# A Nanobody on Thiamine-Phosphate Synthase: Reading an Interface One Replacement at a Time

The target was a secondary thiamine-phosphate synthase enzyme, or possibly one domain of it, and the binder was a nanobody, a single antibody domain that reaches its target mainly through three loops, CDR1, CDR2 and CDR3.

Target sequence: MIRHLEFKSRTRTDMIDITSAVQEQVRSAAVRNGVCHLFVLHTTAGITINEGADPAVQRDMVNFLDRLVPIDPYFTHAEGNSDAHIKSTLTGTSLTVFIVEGKLLLGSWQSIYLCEFDGPRHRRVAVKVVPDP

Starting binder sequence: QVQLVESGGGLVQPGGSLRLSCAASGFISSFSLVGWYRQAPGKQRELVARFLNDVYFEYADSVKGRFTISGDNAKNTVYLQMNSLKPEDTAVYYCNARQYLWRRGGDAYDYWGQGTQVTVSS

Computed backbone of the complex, before any changes:
């Protein structure tokens, strides 16, 4: 079963901790052991796993990505957001997280982040929970 | 320890509006889902609306476009604005906080209010 979660990004570049929302989908599916697939349904957003404890990490990542991929006057995309498309490609749009004893198998510092590159916007993440045979 | 107290329930005619409030005492993390469930007589408790820190909102299909969940962090309070009420919205409405603590890796603790009755009668 695939569920679509919708998130509201706050700024043009934003990292949203979606871990709790995803864990609720695992709990609702009553899957003890299996896999959770996450897929971002957008070309200007991405998904990644990174540190959840210190907000400075997200701030540094956002600031550096903006410097790494600035708006370039020679971009030709009519909407003018090629920087966001590139950041989405660099970040990736899917993750797989294992499920063990009803919980997402994440290390002590790990959170799941929906990465906005062209916000604020409503963003959809497809969540597929698959039990072990 | 979290305590949740609901208010704002009552009797209303079809098409009317009510605003429910849920005041929380105690700490609720920014990783927690907070929201509203309801239970009609003879039915299972069902999700109405919940949200995660202004970035994630989940609504039951039966209430989309009619109900809006919101929060006021300064007052530690969650609201449910219910518009265009229908007789099938009649239920006891419960506030819930599903507390996630980041360092616990997805462990959750449930806190429930005692409920407030909403009755929509013609």
């Amino acid at each position: 079963m695939i569920r679509h979660l919708e998130f509201k990004s706050r700024t043009r570049t934003d990292m949203i901790d979606i871990t709790s929302a995803v864990q609720e989908q695992v709990r609702s599916a009553a899957v003890r052991n299996g896999v959770c697939h996450l897929f971002v349904l957008h070309t200007t957003a991405g998904i990644t796993i990174n540190e959840g404890a210190d907000p400075a990490v997200q701030r540094d990542m956002v600031n550096f990505l903006d410097r790494l991929v600035p708006i370039d006057p020679y971009f030709t995309h009519a909407e003018g957001n090629s920087d966001a498309h590139i950041k989405s490609t660099l970040t990736g749009t899917s993750l797989t997280v294992f499920i063990v004893e009803g919980k997402l198998l994440l290390g002590s510092w790990q959170s799941i982040y929906l990465c906005e590159f062209d916000g604020p916007r409503h963003r959809r993440v497809a969540v597929k929970v698959v039990p072990d045979p | 320890q979290v305590q949740l107290v609901e208010s704002g329930g009552g009797l209303v005619q079809p098409g009317g509006s009510l605003r429910l409030s849920c005041a929380a005492s105690g700490f609720i993390s920014s990783f927690s889902l907070v929201g509203w469930y309801r239970q009609a007589p003879g039915k299972q408790r069902e999700l109405v609306a919940r949200f995660l820190n202004d970035v994630y909102f989940e609504y039951a299909d039966s209430v989309k476009g009619r109900f809006t969940i919101s929060g006021d962090n300064a007052k530690n309070t969650v609201y449910l604005q219910m518009n265009s009420l229908k007789p099938e919205d009649t239920a006891v409405y419960y506030c819930n906080a599903r507390q996630y603590l980041w360092r616990r890796g997805g462990d959750a603790y449930d806190y429930w209010g005692q409920g407030t009755q909403v009755t929509v009668s013609s």

Both chains were numbered sequentially from their first residue, so the binder's numbers do not follow an antibody scheme. Every structure and every binding outcome discussed here was computed, and only experiments could confirm them.

## The site and the starting contacts

The binder sat over a helix of the target running through Thr19, Ser20, Gln23, Glu24 and Arg27. To one side lay a strand with Leu5, Phe7 and Lys8, leading to Arg10. To the other lay loops containing Gly52 and Ala53, and a stretch from Gly102 to Trp109.

In the starting model, CDR1 placed Leu33 on the helix. CDR2 supplied Arg50, which formed a salt bridge with the target's Glu24, and Tyr56, which lay against the strand. CDR3 covered the most varied ground: Arg98 and Tyr100 met the helix, while Trp102 reached the loops around Ala53 and Trp109.

Each candidate below was built on the current lead, meaning the best design up to that point.

## CDR2 across the strand and helix

The first candidate carried Glu58 to Gln. In this variant, predicted recognition of the target was much poorer, and the lead stayed as it was. Glu58 had only grazed the target's Gln25, and with glutamine the modelling no longer settled on a trustworthy docked arrangement. The replacement removed a negative charge at nearly constant size, but so slight a contact does not explain so large a loss.

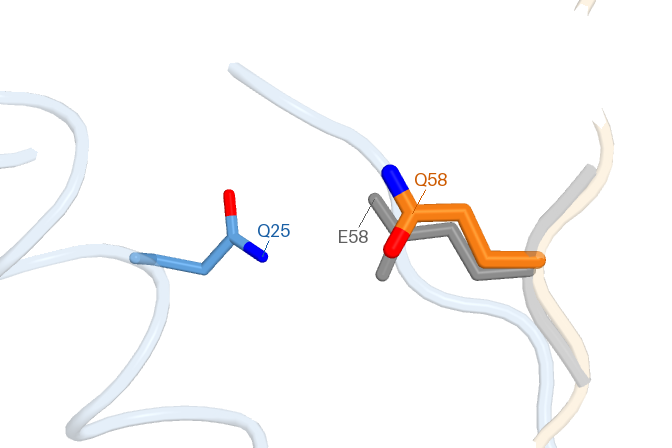
Close-up of Glu58 to Gln, with the old side chain in gray, the new one in orange and the target's Gln25 in blue. Dashes in these pictures mark polar contacts in a single prediction; the text follows the consensus of the predictions, so the two can differ.

Next came Tyr56 to Leu. Placed in the current lead, it shifted computed binding strongly in the unfavorable direction, and it was not kept. Tyr56 had rested against Leu5, Phe7 and Ala21 of the target, a largely greasy patch. Leucine is greasy too, but smaller and without an aromatic ring, and no reliable pose came back. The likely reason is that the patch needed the broad face of the ring, not just any nonpolar side chain.

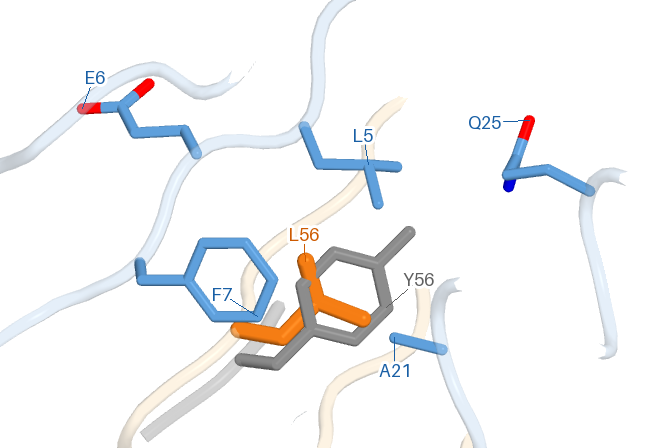
Close-up of Tyr56 to Leu, with the target's Leu5, Phe7 and Ala21 among the residues drawn.

## CDR3 beside the Ser108 loop

The next candidate moved to CDR3, with Arg103 to Pro. Carrying it, the binder was predicted to attach more firmly, and this design became the current lead. Arg103 had made only slight contact with the target's Trp109, whereas Pro103 lay against Ser108. The neighboring Arg104 changed more: it gained a salt bridge with Asp17, contact with Thr19 and a hydrogen bond to Ser111. Phe31, in CDR1, gave up its contact with Asp17. The gain probably came in part from Arg104, whose positive charge now had a negative partner.

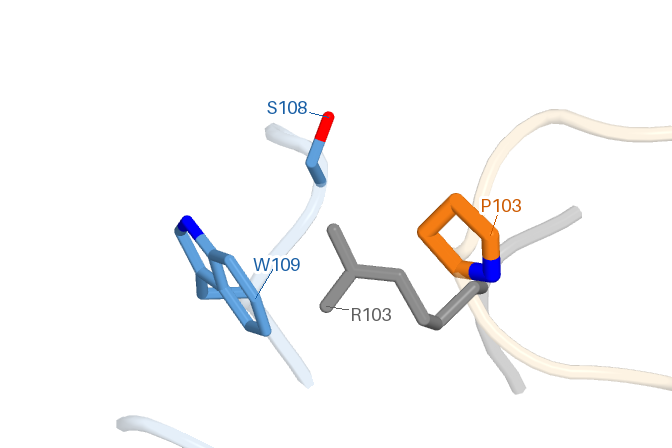
Close-up of Arg103 to Pro, with the target's Ser108 and Trp109 drawn.

That made Arg104 itself a natural place to look, and the replacement there was Arg104 to Lys. This variant was predicted to bind less avidly than the current lead, which therefore stood. Lysine kept the positive charge, the salt bridge with Asp17, the contact with Thr19 and the hydrogen bond to Ser111. What disappeared was the hydrogen bond between the residue's backbone and that of Ser108. Charge alone, then, did not seem to be enough here; arginine's larger polar head may have helped hold this stretch in place.

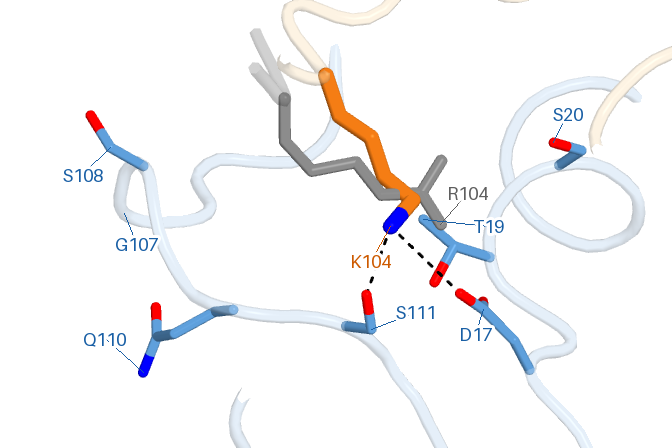
Close-up of Arg104 to Lys, with the target's Asp17, Thr19, Ser108 and Ser111 among the residues drawn.

Two positions back, the next candidate carried Trp102 to Asn. Set against the current lead, it was computed to be about equivalent, so the lead did not change. Trp102 had covered Gly52, Ala53 and Trp109, and Asn102 kept no steady contact with the target at all. Arg104 lost its salt bridge with Asp17 and its contact with Thr19, and the backbone of Gly105 lost a hydrogen bond to Lys103. In exchange, Arg104 hydrogen-bonded to the backbones of Gly52 and Ser108, and Pro103 moved against Thr19. These new contacts may have made up for the lost aromatic surface.

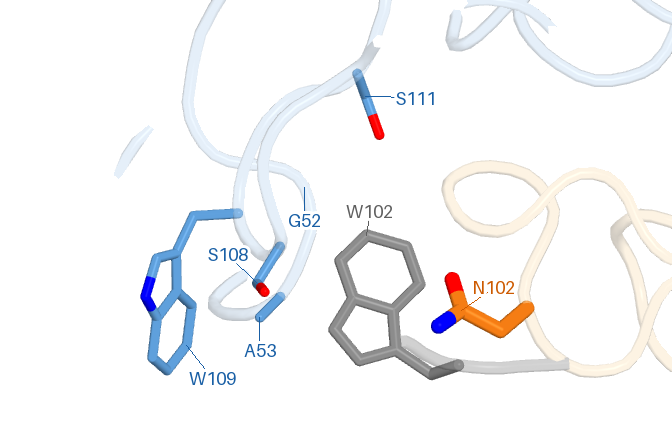
Close-up of Trp102 to Asn, with the target's Gly52, Ala53, Ser108, Trp109 and Ser111 drawn.

## CDR3 on the helix

The following candidate carried Tyr100 to Leu. In this variant, modelled recognition of the target was much poorer, and the lead was retained. Tyr100 had lain across Ser20, Gln23 and Glu24 and formed a hydrogen bond to Glu24. Leucine is nonpolar and could not replace that bond, and the modelling found no dependable pose. The old contacts show what was at risk, though not why the whole arrangement failed.

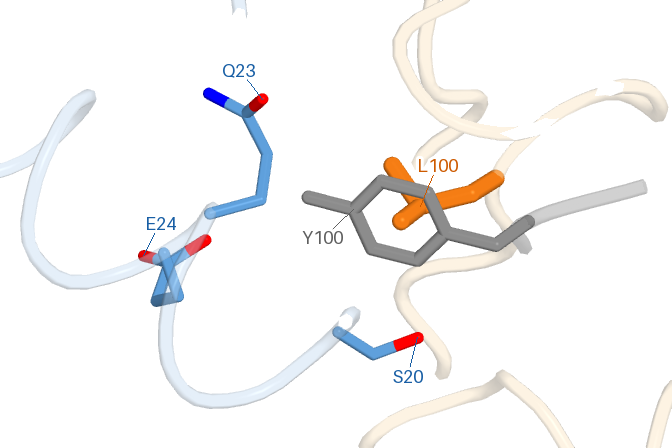
Close-up of Tyr100 to Leu, with the target's Ser20, Gln23 and Glu24 drawn.

Then came Arg98 to Leu. Placed in the current lead, it shifted predicted binding unfavorably, and it was set aside. Arg98 had sat between two target residues of opposite character: it formed a salt bridge with Glu24, but it was also close to the like charge of Arg27. Leu98 touched only Arg27, and Tyr100 lost its hydrogen bond to Glu24. The weaker result probably reflects this double retreat from Glu24.

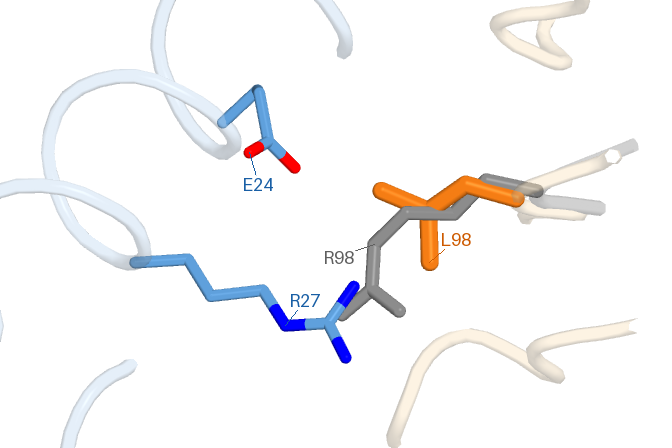
Close-up of Arg98 to Leu, with the target's Glu24 and Arg27 drawn.

The same position was then given a close relative of leucine, in Arg98 to Ile. Carrying it, the binder was expected to attach more firmly, and it became the current lead. Ile98 gave up the salt bridge, as leucine had, and also left the neighborhood of Arg27's like charge. Unlike leucine, it stayed against Glu24. Since both replacements removed the charge, that removal cannot be the whole story; the difference more likely lies in how each nonpolar shape met the helix.

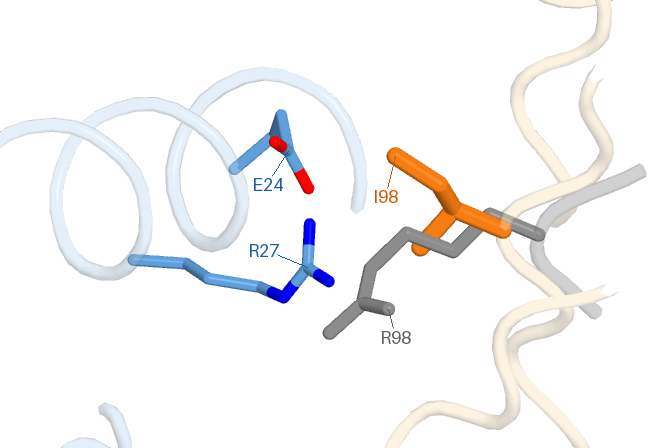
Close-up of Arg98 to Ile, with the target's Glu24 and Arg27 drawn.

## CDR1 and the middle of CDR3

In CDR1, the next replacement was Leu33 to Phe. This variant was predicted to bind less avidly than the current lead, which remained in place. Phe33 kept the contacts with Ser20 and Glu24 and even added Ala21. Elsewhere, however, Tyr56 lost Ala21, Pro103 lost Ser108, and Arg104 lost its backbone hydrogen bond with Ser108. The larger ring probably gained its own contact at the expense of its neighbors.

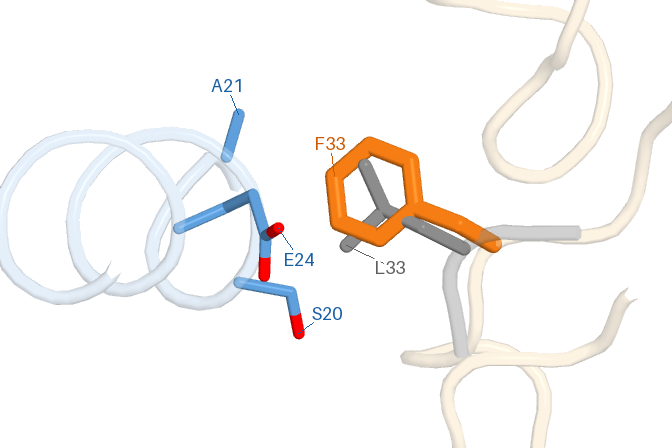
Close-up of Leu33 to Phe, with the target's Ser20, Ala21 and Glu24 drawn.

Two replacements arrived together in the next candidate: Tyr100 to Met and Gly106 to Pro. Against the current lead, the pair was computed to be much stronger, and it became the new lead. Met100 exchanged the tyrosine's contact with Ser20 and its hydrogen bond to Glu24 for contacts with Thr19, Gln23 and Lys103. Pro106, like the glycine before it, only skimmed Lys103.

Around them, Phe31 lay against Asp17 again, the backbone of Leu33 hydrogen-bonded to Ser20, and Tyr37 hydrogen-bonded to Arg27. There were losses too: Leu52 from Ser20, Tyr56 from Ala21, and the salt bridge between Arg104 and Asp17. Methionine's long nonpolar chain may have suited its new neighbors, but the two replacements were never separated, so neither can claim the gain.

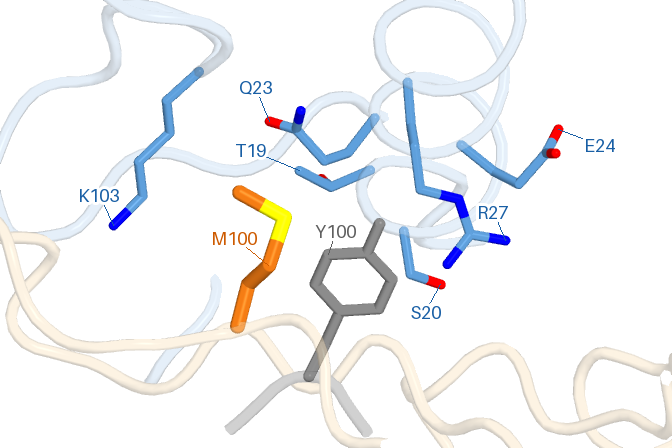
Close-up of Tyr100 to Met, with the target's Thr19, Gln23, Glu24 and Lys103 among the residues drawn.

## CDR2 around Arg10 and Ile18

Back in CDR2, the next candidate carried Asp54 to Leu. In this variant, predicted recognition was much poorer, and the lead held. Asp54 had formed a salt bridge with the target's Arg10. Leucine has no charge to offer, and the model lost any convincing pose. The loss of that charge pairing is the likeliest reason.

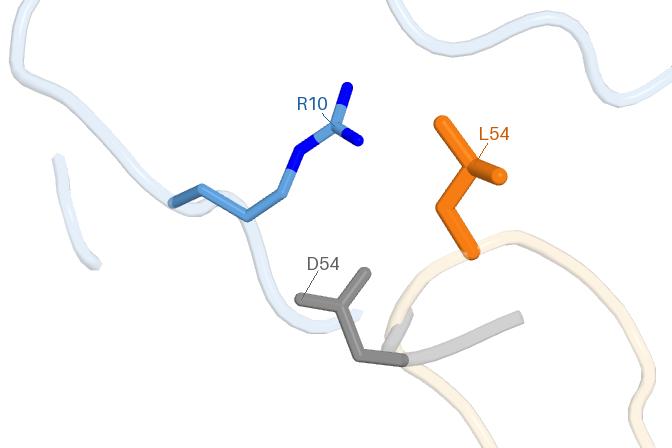
Close-up of Asp54 to Leu, the variant laid onto the earlier design's pose, with the target's Arg10 drawn.

Nearby, the replacement was Leu52 to Phe. Placed in the current lead, it shifted computed binding strongly in the unfavorable direction, and it was dropped. Leu52 had touched Phe7, Asp17, Ile18 and Ser20 only lightly. Phenylalanine is bulkier, and no reliable docked model emerged. Perhaps there was little spare room, although such light contacts cannot settle the matter.

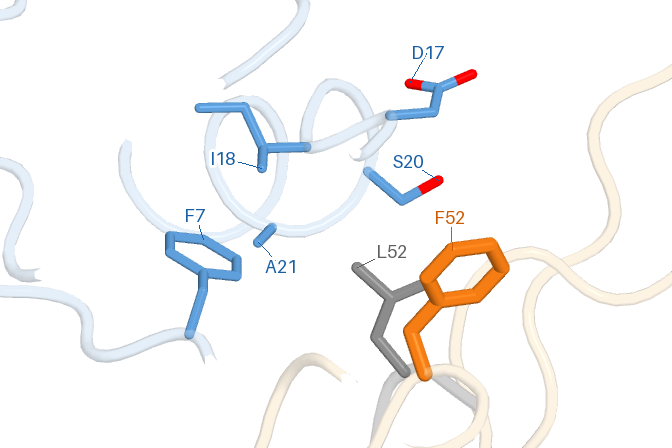
Close-up of Leu52 to Phe, with the target's Phe7, Asp17, Ile18 and Ser20 among the residues drawn.

## CDR3 and CDR1 revisited

Trp102 came up again, this time as Trp102 to Gly. Carrying it, the binder was predicted to attach much less firmly, and the lead was unchanged. In this lead, Trp102 covered Gly52, Ala53 and Trp109 and also hydrogen-bonded to Ser111. Glycine has no side chain with which to do either, and the pose was lost. Asparagine had been tolerated here in an earlier lead, so the cost of losing the tryptophan probably depended on what the rest of the loop could do.

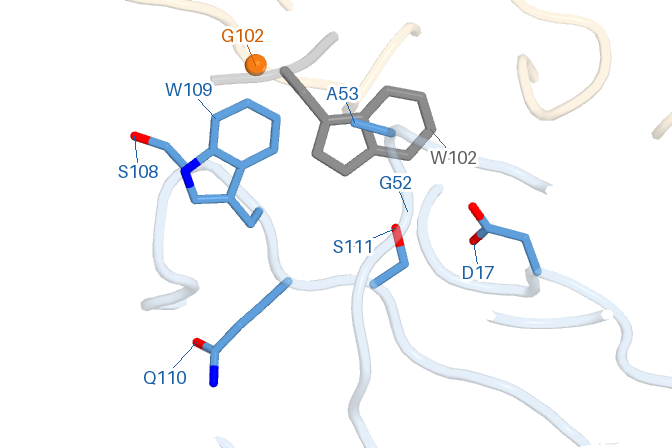
Close-up of Trp102 to Gly, with the target's Gly52, Ala53, Trp109 and Ser111 among the residues drawn.

The next candidate combined Trp102 to Met with Arg104 to Asn. It was predicted to bind much less avidly than the current lead, and it was not carried forward. Arg104 had by now settled against Leu106, Gly107 and Ser108, with hydrogen bonds to Ser111 and to the backbones of Ser108 and Gln110. Asparagine is shorter and uncharged, and methionine lacks the tryptophan's aromatic rings. Either change could have hurt, and with no credible pose the two cannot be told apart.

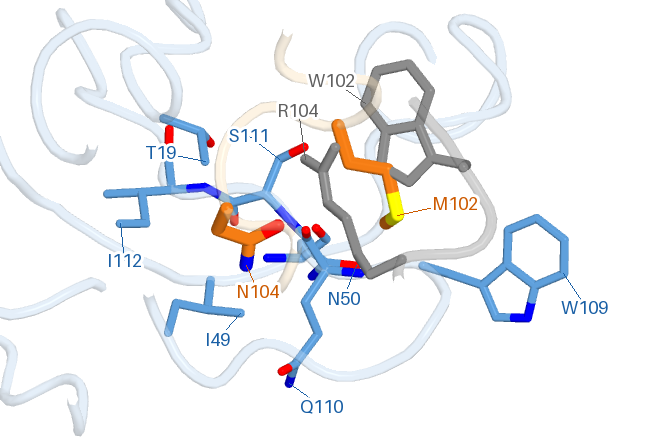
Close-up of Trp102 to Met and Arg104 to Asn, the variant laid onto the earlier design's pose, with the target's Trp109, Gln110 and Ser111 among the residues drawn.

Another pair followed: Leu33 to Gly and Asp107 to Ser. Against the current lead, it was computed to be much weaker, and the lead stayed. Leu33 had rested on Ser20 and Glu24, and its backbone had hydrogen-bonded to Ser20. Asp107 had met Lys103 through its backbone. No dependable pose remained. Glycine stripped away the nonpolar side chain at position 33, a plausible cause, but the serine's share is unknown.

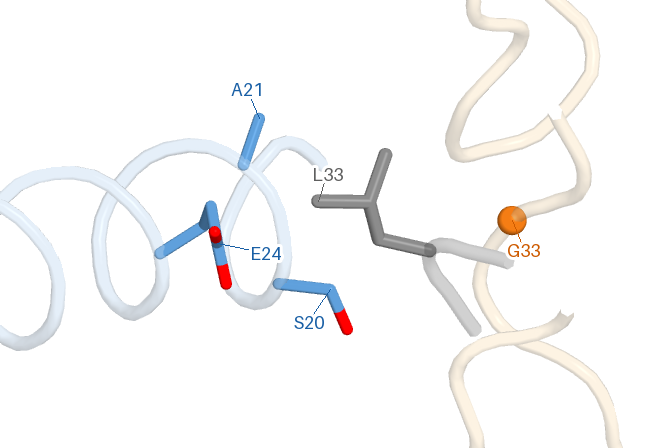
Close-up of Leu33 to Gly, with the target's Ser20, Ala21 and Glu24 drawn.

A very small change came next, Ile98 to Val. In this variant, modelled recognition of the target was much poorer, and the lead survived. Ile98 had lain against Ser20, Gln23 and Glu24. Valine, one carbon shorter, only brushed Ser20 and Glu24, and the backbone of Leu33 lost its hydrogen bond to Ser20. The shorter side chain probably failed to fill the space, though the size of the drop is more than these contacts readily explain.

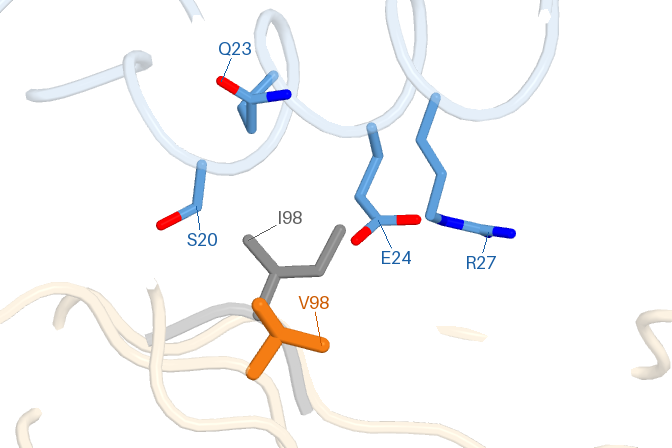
Close-up of Ile98 to Val, with the target's Ser20, Gln23, Glu24 and Arg27 drawn.

One more pair was tried, Met100 to Asn with Trp102 to Ile. Placed in the current lead, it shifted predicted binding strongly in the unfavorable direction, and it was not adopted. Asn100 held no steady contact, Ile102 made only faint ones with Gln23 and Lys103, and the whole binder shifted on the target. Leu101 picked up Ser20 and Tyr56 regained Ala21, but Phe31 lost both Asp17 and its backbone hydrogen bond to Ser20, and Leu33 lost its own. Trading two large side chains for smaller ones probably loosened this part of CDR3, with the blame shared in unknown proportion.

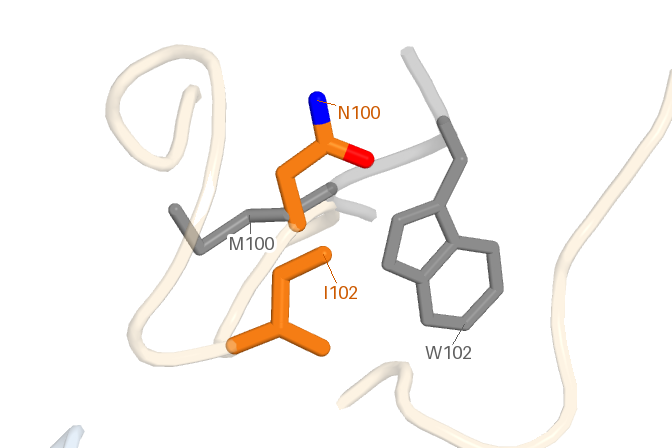
Close-up of Met100 to Asn and Trp102 to Ile, the old binder laid onto the new pose, with no target residue close enough to be drawn.

## The whole interface

The best design overall was therefore the one that joined Tyr100 to Met and Gly106 to Pro with the earlier Arg103 to Pro and Arg98 to Ile. It was predicted to bind much more strongly than the starting design, in a pose the modelling held with confidence.

Final binder sequence: QVQLVESGGGLVQPGGSLRLSCAASGFISSFSLVGWYRQAPGKQRELVARFLNDVYFEYADSVKGRFTISGDNAKNTVYLQMNSLKPEDTAVYYCNAIQMLWPRGPDAYDYWGQGTQVTVSS

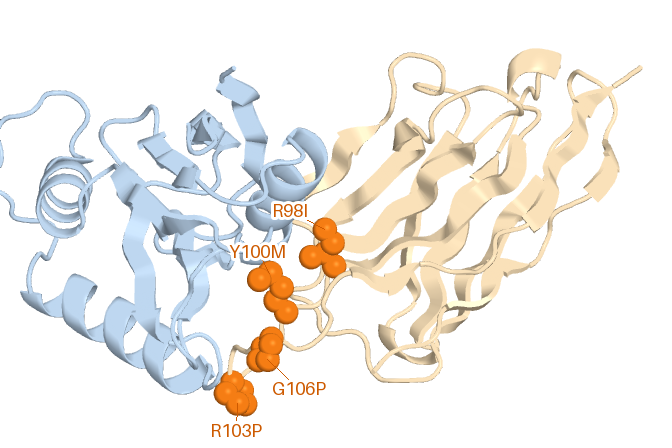
The whole final complex, with the target in pale blue, the binder in pale orange and the side chains that differ from the start as orange spheres.

## What this target wants from a binder

The predictions favored a nonpolar CDR3 surface on the helix. Position 98 wanted isoleucine specifically: arginine, leucine and valine all fared worse. At position 100, methionine appeared in the best design, but only alongside Pro106, so its own value remains unproven.

Leucine suited position 33, where phenylalanine was worse; glycine also failed, though in company with another change. On the strand, position 56 favored tyrosine's aromatic ring over leucine.

Charge mattered where it had a partner. Asp54 facing Arg10 looked important, and Arg50 kept its salt bridge with Glu24 throughout the leads. Arg104 was preferred to lysine, so its value seemed to go beyond charge.

Near Ser108 and Trp109, proline served better than arginine at position 103. Trp102 was best kept in the final setting, though asparagine had once matched it.

What the predictions advise against is shrinking the large CDR3 side chains, adding bulk at positions 33 or 52, and disturbing Glu58, even though its contacts do not reveal why it matters.